Substitutions in a minibinder against a Moraxella ATPase

The target is an ATPase from Moraxella, possibly a single domain of it: MKSTDFSKLGLHFQAPLWQAFYDDKVIQACVTSVFCFDETYYRLKQAWQALADEHEQTDWLINLFNHLYEHSAIPTVLVRGMSEPEYFASKDGMPARIEFAHGFFQSALHEISHWCVAGTKRRGLHDFGYWYCPDGRDEITQRQFEQVEIKPQAIECLLSLALGRHFYVSADNLNANFDTSNSTFATDVYAQAYAHLKNPHALPHRLSLDAKRLLWVFLDMNMPKLDKCHFADKSLTI

The starting design is an 82-residue minibinder: MIIIILERQISDDTTLELELRFDDENNLYKYDFDVSSFPDKDLKKIKKLIFQVDIALSKPMAIEEVLKELKKLGFKIKEIKE

Predicted starting complex, target first:
Amino acid sequence: MKSTDFSKLGLHFQAPLWQAFYDDKVIQACVTSVFCFDETYYRLKQAWQALADEHEQTDWLINLFNHLYEHSAIPTVLVRGMSEPEYFASKDGMPARIEFAHGFFQSALHEISHWCVAGTKRRGLHDFGYWYCPDGRDEITQRQFEQVEIKPQAIECLLSLALGRHFYVSADNLNANFDTSNSTFATDVYAQAYAHLKNPHALPHRLSLDAKRLLWVFLDMNMPKLDKCHFADKSLTI
Amino acid sequence: MIIIILERQISDDTTLELELRFDDENNLYKYDFDVSSFPDKDLKKIKKLIFQVDIALSKPMAIEEVLKELKKLGFKIKEIKE
């Protein structure tokens, strides 16, 4: 089975929608109420514009996420893991920990996106309370997996595009036991991403607070890879 | 907007709470679980039940259908806030 490239669906995310999100005063207040735009933040912003290497971009993402969240009200850190992703809830005064697999940038965004979708109480559970059963594929159909992945991958799509990165749906894990040629999954992911961007405050497509915050920050970081004319001059940032 | 809190007993030691939030059209727009303390032996049961809820609620649904699906999963209404 081959992956379908749906990145062209992102072309429907017109610059005015991105600009409206970036200029939204409610979103800006949501970000500035919790994040400090200090020397480290601006150093990370400046560094991003010159980075092209995958490993360096991944280190940058870890540094940015941890700068924003390690000392926040609910401390959380992003960490390279081994071959499998894992989330550890805060315990014994230690921050919660998002471990992403293989050290890849998109693997980190994927786990961050699940973290964004998870409710605040659900973040008190190992792996956000997701059940994983290596022997239980007969208990979980490909369609059921797709149903629960639409929202996390829609967030990953927005975060990827905001940083000027290419996004593919994560269909490769979905091919192990089942033919997905009739699936609408990729279309559903892009449609959900569009709905979030167009209606970030309104039900039923409201973004979580951390999704709003990270999407805004990512837009703020990647002005040169997006047309600067479509986003505020960086001297006019909040 | 309506907030409904449901609960389901997992074991003698563990009760899982589920909070639902409905918009002014009575469509489900958000849910979250509360599992503040439990023995390690119950973790797998909690995760399996959470996954069943995630599947059941993966589509937009009105309040009556939501409650019907959750009753099938053994949840009981604990509180309704309007």

Every structure and binding outcome here is computed rather than measured.

What does D23T/D32M do to the starting design, our first parent? The binder's D23 sits in a loop against target L203. D32, on the third strand, packs against target G119 and K121 and hydrogen bonds to the backbone of T120, K121 and R122. The variant ranks far worse, with no reliable pose. Methionine cannot replace a carboxylate that accepts bonds from backbone amides, which is a plausible cause, though D23T may contribute.

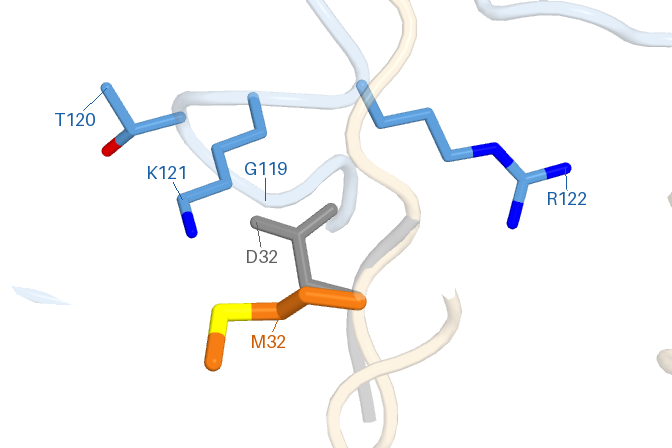
D32M laid onto the parent's pose near target G119, T120, K121 and R122, with the old side chain gray, the new one orange and target residues blue. The close-ups each come from a single predicted structure, whose polar contacts are dashed; the text counts only contacts that most of the models share.

How does the same strand respond to Y31F/F33K? The binder's Y31 only grazes target R122, while F33 packs against it. The modelled interaction gets much weaker, and the binder has no dependable placement. Lysine probably makes a poor neighbor for a positive arginine that had an aromatic ring to lean on, but the loss of Y31's hydroxyl is not tested separately.

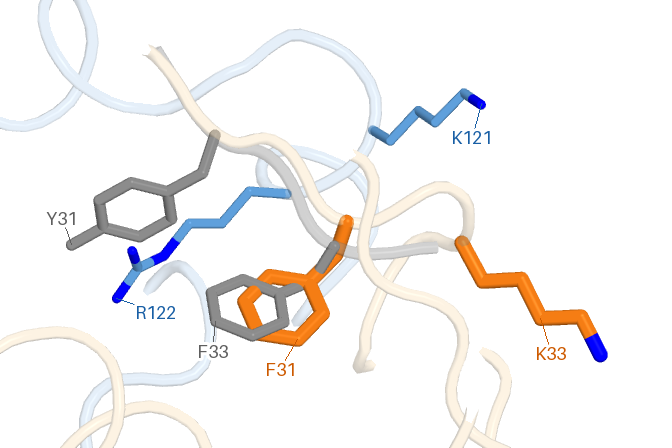
F33K and Y31F laid onto the parent's pose, with target K121 and R122.

What about D23L/K47T? D23 rests on target L203. K47, on the binder's first helix, hydrogen bonds to target H126, forms a salt bridge with D127 and packs along H126, G129, Y130 and W131. The pair is predicted to diminish binding sharply, leaving no trustworthy pose. Threonine lacks both the reach and the charge of lysine. However, both variants at position 23 fare badly, so that aspartate could matter too.

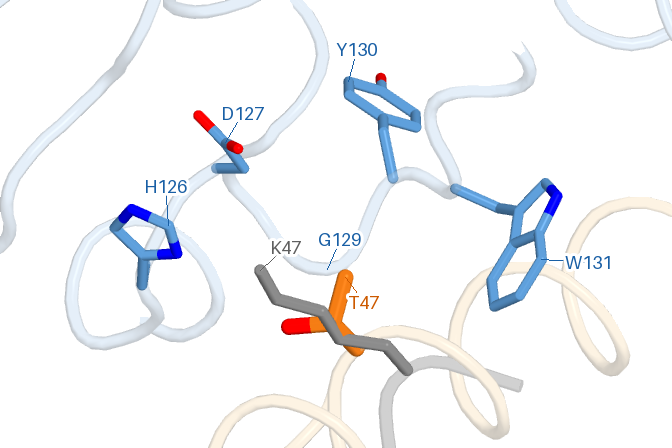
K47T with target H126, D127, G129, Y130 and W131.

Does I55V/I63L change the picture? The binder's I55, on the first helix, lies against target Q144 and V148, and I63, on the second, has no lasting target contact. This variant ranks better and becomes the parent. V55 keeps only the Q144 contact, while binder F51 trades target I140 for F145. The smaller valine may let the helix settle differently against the target, although I63L could also act through the fold.

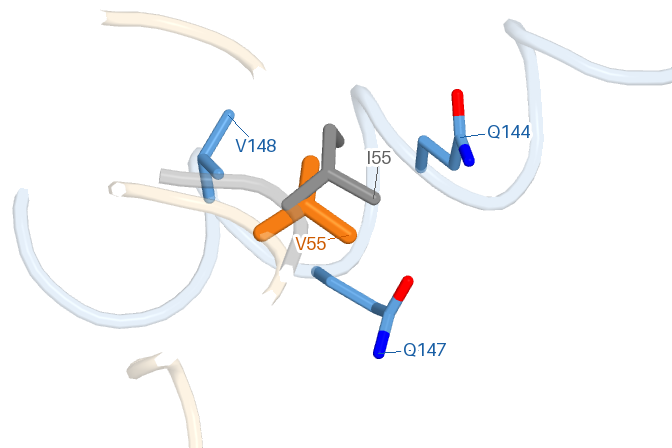
I55V with target Q144, Q147 and V148.

What follows from F38L/I50V? The binder's F38, in a loop, packs against target L125, and I50, on the first helix, against G129. The pair is predicted to be neutral, so the parent stays. L38 just brushes target H126, V50 brushes R122 and F128, and binder K48 loses its packing on W131. These positions appear to tolerate somewhat smaller hydrophobic residues.

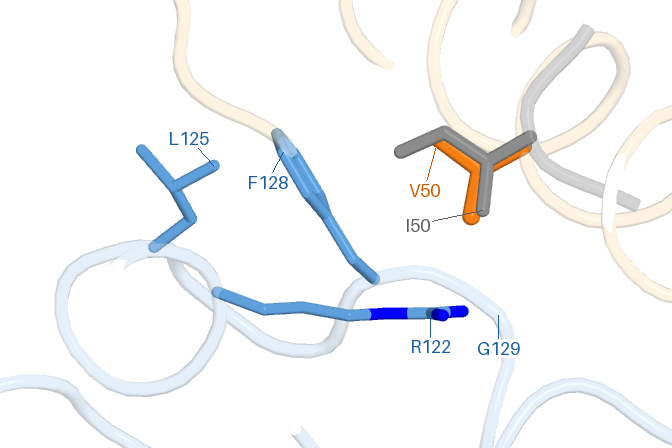
I50V with target R122, L125, F128 and G129.

How does V35A/E82Q fare? V35, on the binder's third strand, packs against target L125, and the terminal E82 makes no regular contact. The result is a better predicted binder, and both substitutions are carried forward. A35 now hardly reaches L125, Q82 still has no partner, and binder Y29 gains a backbone hydrogen bond to target R206. Less bulk may help the strand seat itself, but the removal of a negative charge at position 82 could also be responsible.

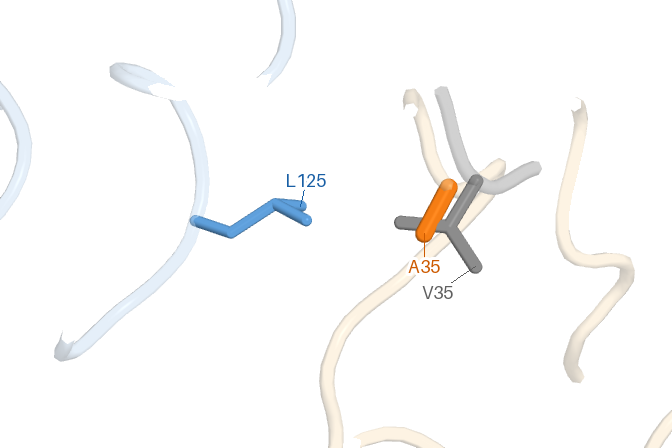
V35A beside target L125.

What happens with A35V/K48F? The binder's A35 is in only faint contact with target L125, and K48, on the first helix, lies against W131. The modelled interaction gets weaker, and the parent is kept. V35 regains its packing on L125, and F48 packs on W131 as the lysine did, so the contacts do not explain the decline. It fits a preference for alanine at 35, without clearing K48F.

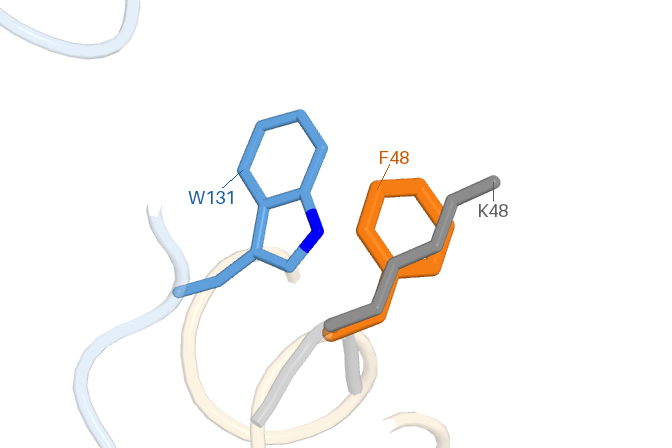
K48F beside target W131.

Where does I50L/F51Y lead? The binder's I50 touches target G129, and F51 sits among W131, Q144, F145 and V148. The pair is predicted to be strongly deleterious, and no convincing pose emerges. Tyrosine may push a hydroxyl into a largely hydrophobic site that cannot satisfy it. Leucine's different branching could also be at fault, even though valine was tolerated at 50.

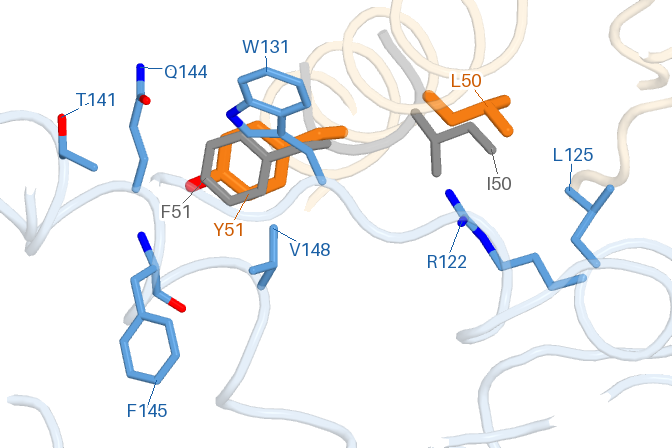
F51Y and I50L with target R122, L125, W131, T141, Q144, F145 and V148.

What is the effect of D34A/L43Q? In the parent, D34 on the third strand packs against target K121, and L43 on the first helix has no stable target contact. The substitutions are predicted to boost binding, and this variant is the new parent. A34 still packs on K121, and Q43 lightly touches target H126. These small shifts do not explain the gain, but the salt bridge that D34 made with K121 in the starting design appears dispensable.

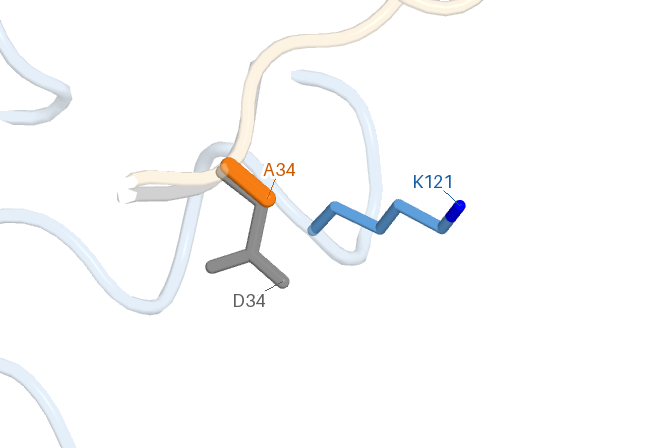
D34A beside target K121.

Do the aromatic residues of F38Y/L57F make a difference? The binder's F38 now packs against target L125 and H126, while L57, on the first helix, has no persistent contact. The variant ranks about the same and is not adopted. Y38 keeps the same partners, and F57 finds none. Binder K47 loses its hydrogen bond to target H126 and salt bridge with D127, and binder Y29 its backbone bond to target R206, so these bonds may not be indispensable.

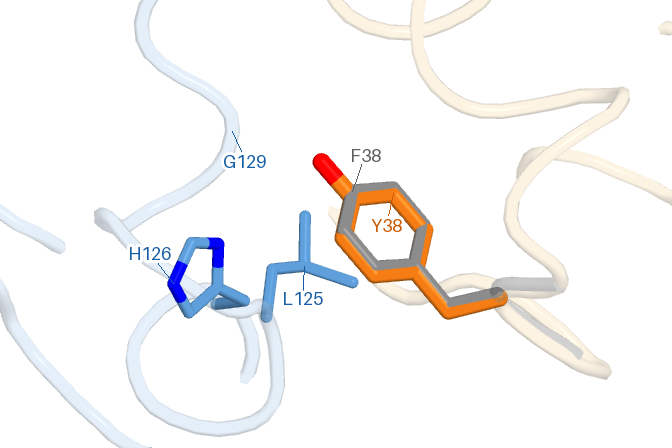
F38Y with target L125, H126 and G129.

And if the pair is L57F/E65L? Neither the binder's L57 nor E65, on its second helix, is in regular contact with the target. This is a far poorer predicted binder, without a credible pose. Since L57F was tolerated alongside F38Y, suspicion falls on E65L or the combination. Interface contacts offer no explanation, though swapping a charge for a hydrophobic group might disturb the binder's fold.

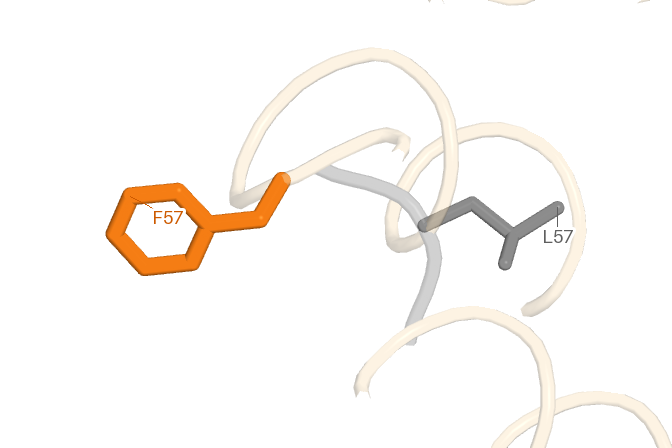
L57F laid onto the parent's pose, with no target residue near enough to draw.

How does R8Y/F38Y compare? R8, on the binder's first strand, has no consistent target contact, and F38 lies on target L125 and H126. Predicted binding is essentially unchanged, and the parent stands. Y8 makes no lasting contact, Y38 packs as phenylalanine did, and binder K47 again loses its hydrogen bond to H126. Position 38 seems to have room for a hydroxyl without profiting from it.

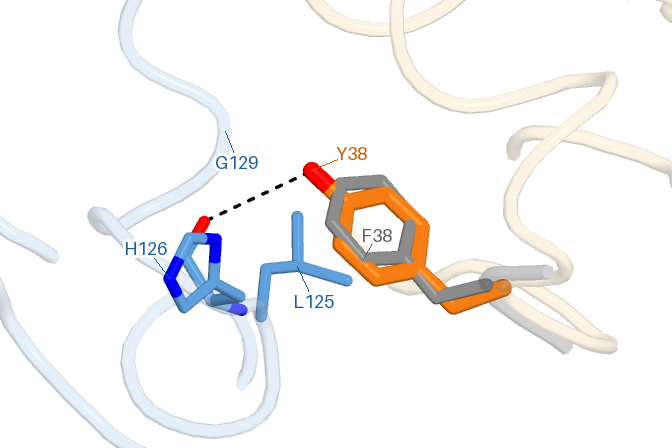
F38Y alongside target L125, H126 and G129.

What comes of D32H/K59I? The binder's D32 packs on target G119 and K121 and bonds to the backbone from T120 to R122, while K59, in a loop, skims target Q147. The variant ranks far worse and cannot be placed reliably. Histidine can form hydrogen bonds, but it is bulkier than aspartate and lacks the negative charge. Together with D32M, this suggests a specific need for a compact carboxylate, though neither substitution is tested alone.

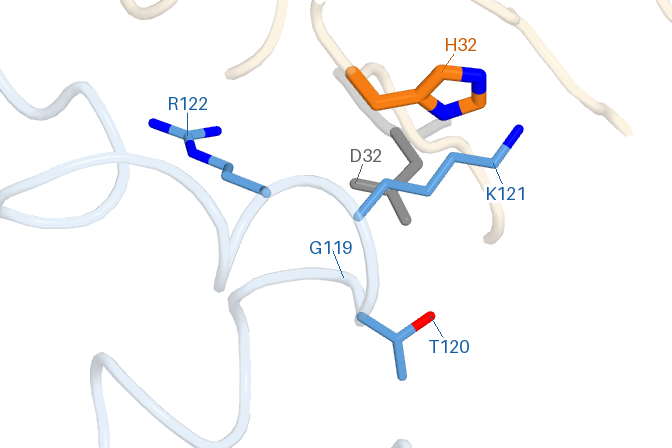
D32H laid onto the parent's pose, with target G119, T120, K121 and R122.

What does A35E/K47M bring? The binder's A35 scarcely meets target L125, and K47 bonds to H126 and D127 while packing along G129, Y130 and W131. The modelled interaction gets far weaker. M47 retains only the packing on G129 and W131, and E35 grazes target K121 and G124. Binder F33 also loses its backbone hydrogen bond with target R122, and F38 its contact with H126. K47's polar bonds lapsed earlier at no evident cost, so their loss is probably not the whole story, and the larger, charged E35 may unseat the strand.

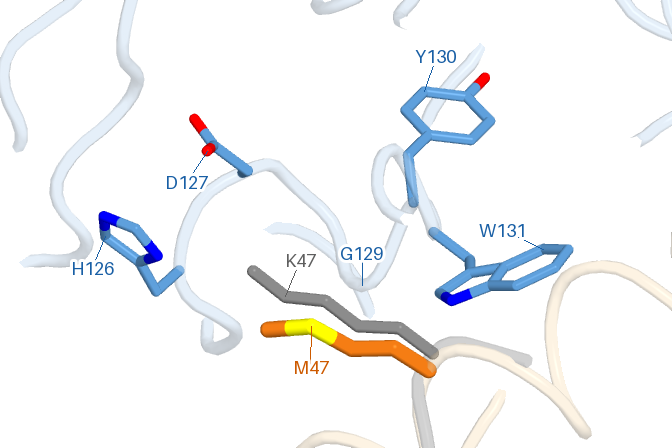
K47M with target H126, D127, G129, Y130 and W131.

How does L28E/F51M turn out? L28, in a binder loop, lightly touches target L203, and F51 packs among W131, Q144, F145 and V148. The pair is predicted to diminish binding greatly. M51 keeps W131 but exchanges its other partners for I140, suggesting that a flexible chain fills this site less well than a ring. E28 packs on target L203 and P204, while binder Y29 loses its hold on L203 and R206, and binder K30 comes close to the like-charged R206. Either substitution could be to blame.

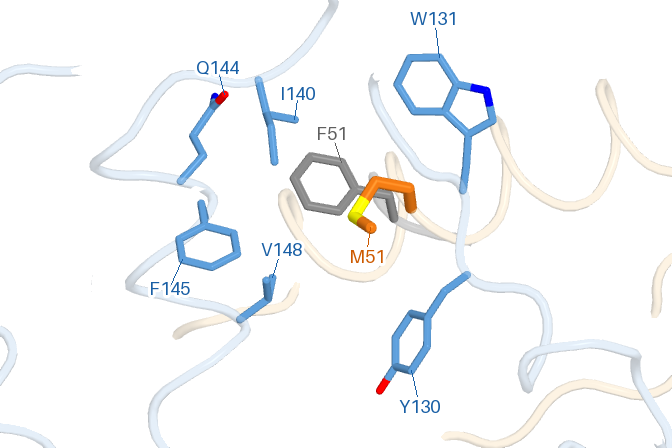
F51M with target Y130, W131, I140, Q144, F145 and V148.

The best design combines I55V/I63L, V35A/E82Q and D34A/L43Q. It ranks far better than the start, and its interface is predicted with confidence: MIIIILERQISDDTTLELELRFDDENNLYKYDFAASSFPDKDQKKIKKLIFQVDVALSKPMALEEVLKELKKLGFKIKEIKQ

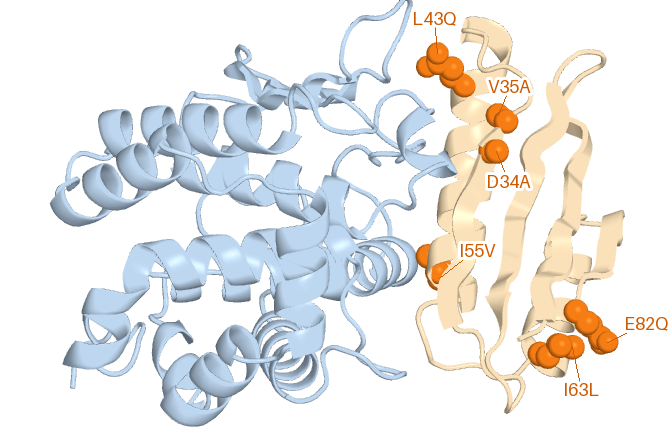
The final complex, with the target pale blue, the binder pale orange and the side chains that differ from the start as orange spheres.

For this target, the predictions favor a binder strand running along target residues 119 to 122. That strand carries aspartate at 32 to accept backbone hydrogen bonds, phenylalanine at 33 against R122, and alanines at 34 and 35. Binder E19 and D54 supply negative charges for target K121 and R122, while D23 and Y29 cover L203, with Y29 also reaching R206.

On the first helix, the predictions favor lysine at 47 along the target's H126 to W131 loop, phenylalanine at 51 among W131, Q144, F145 and V148, and valine at 55 beside Q144. Positions 38 and 50 allow some variation among hydrophobic residues. The changes to avoid are replacing D23, D32, K47 or F51, placing a positive charge at 33 or a glutamate at 35, and making position 65 hydrophobic. Because all the substitutions come in pairs, these preferences remain inferences.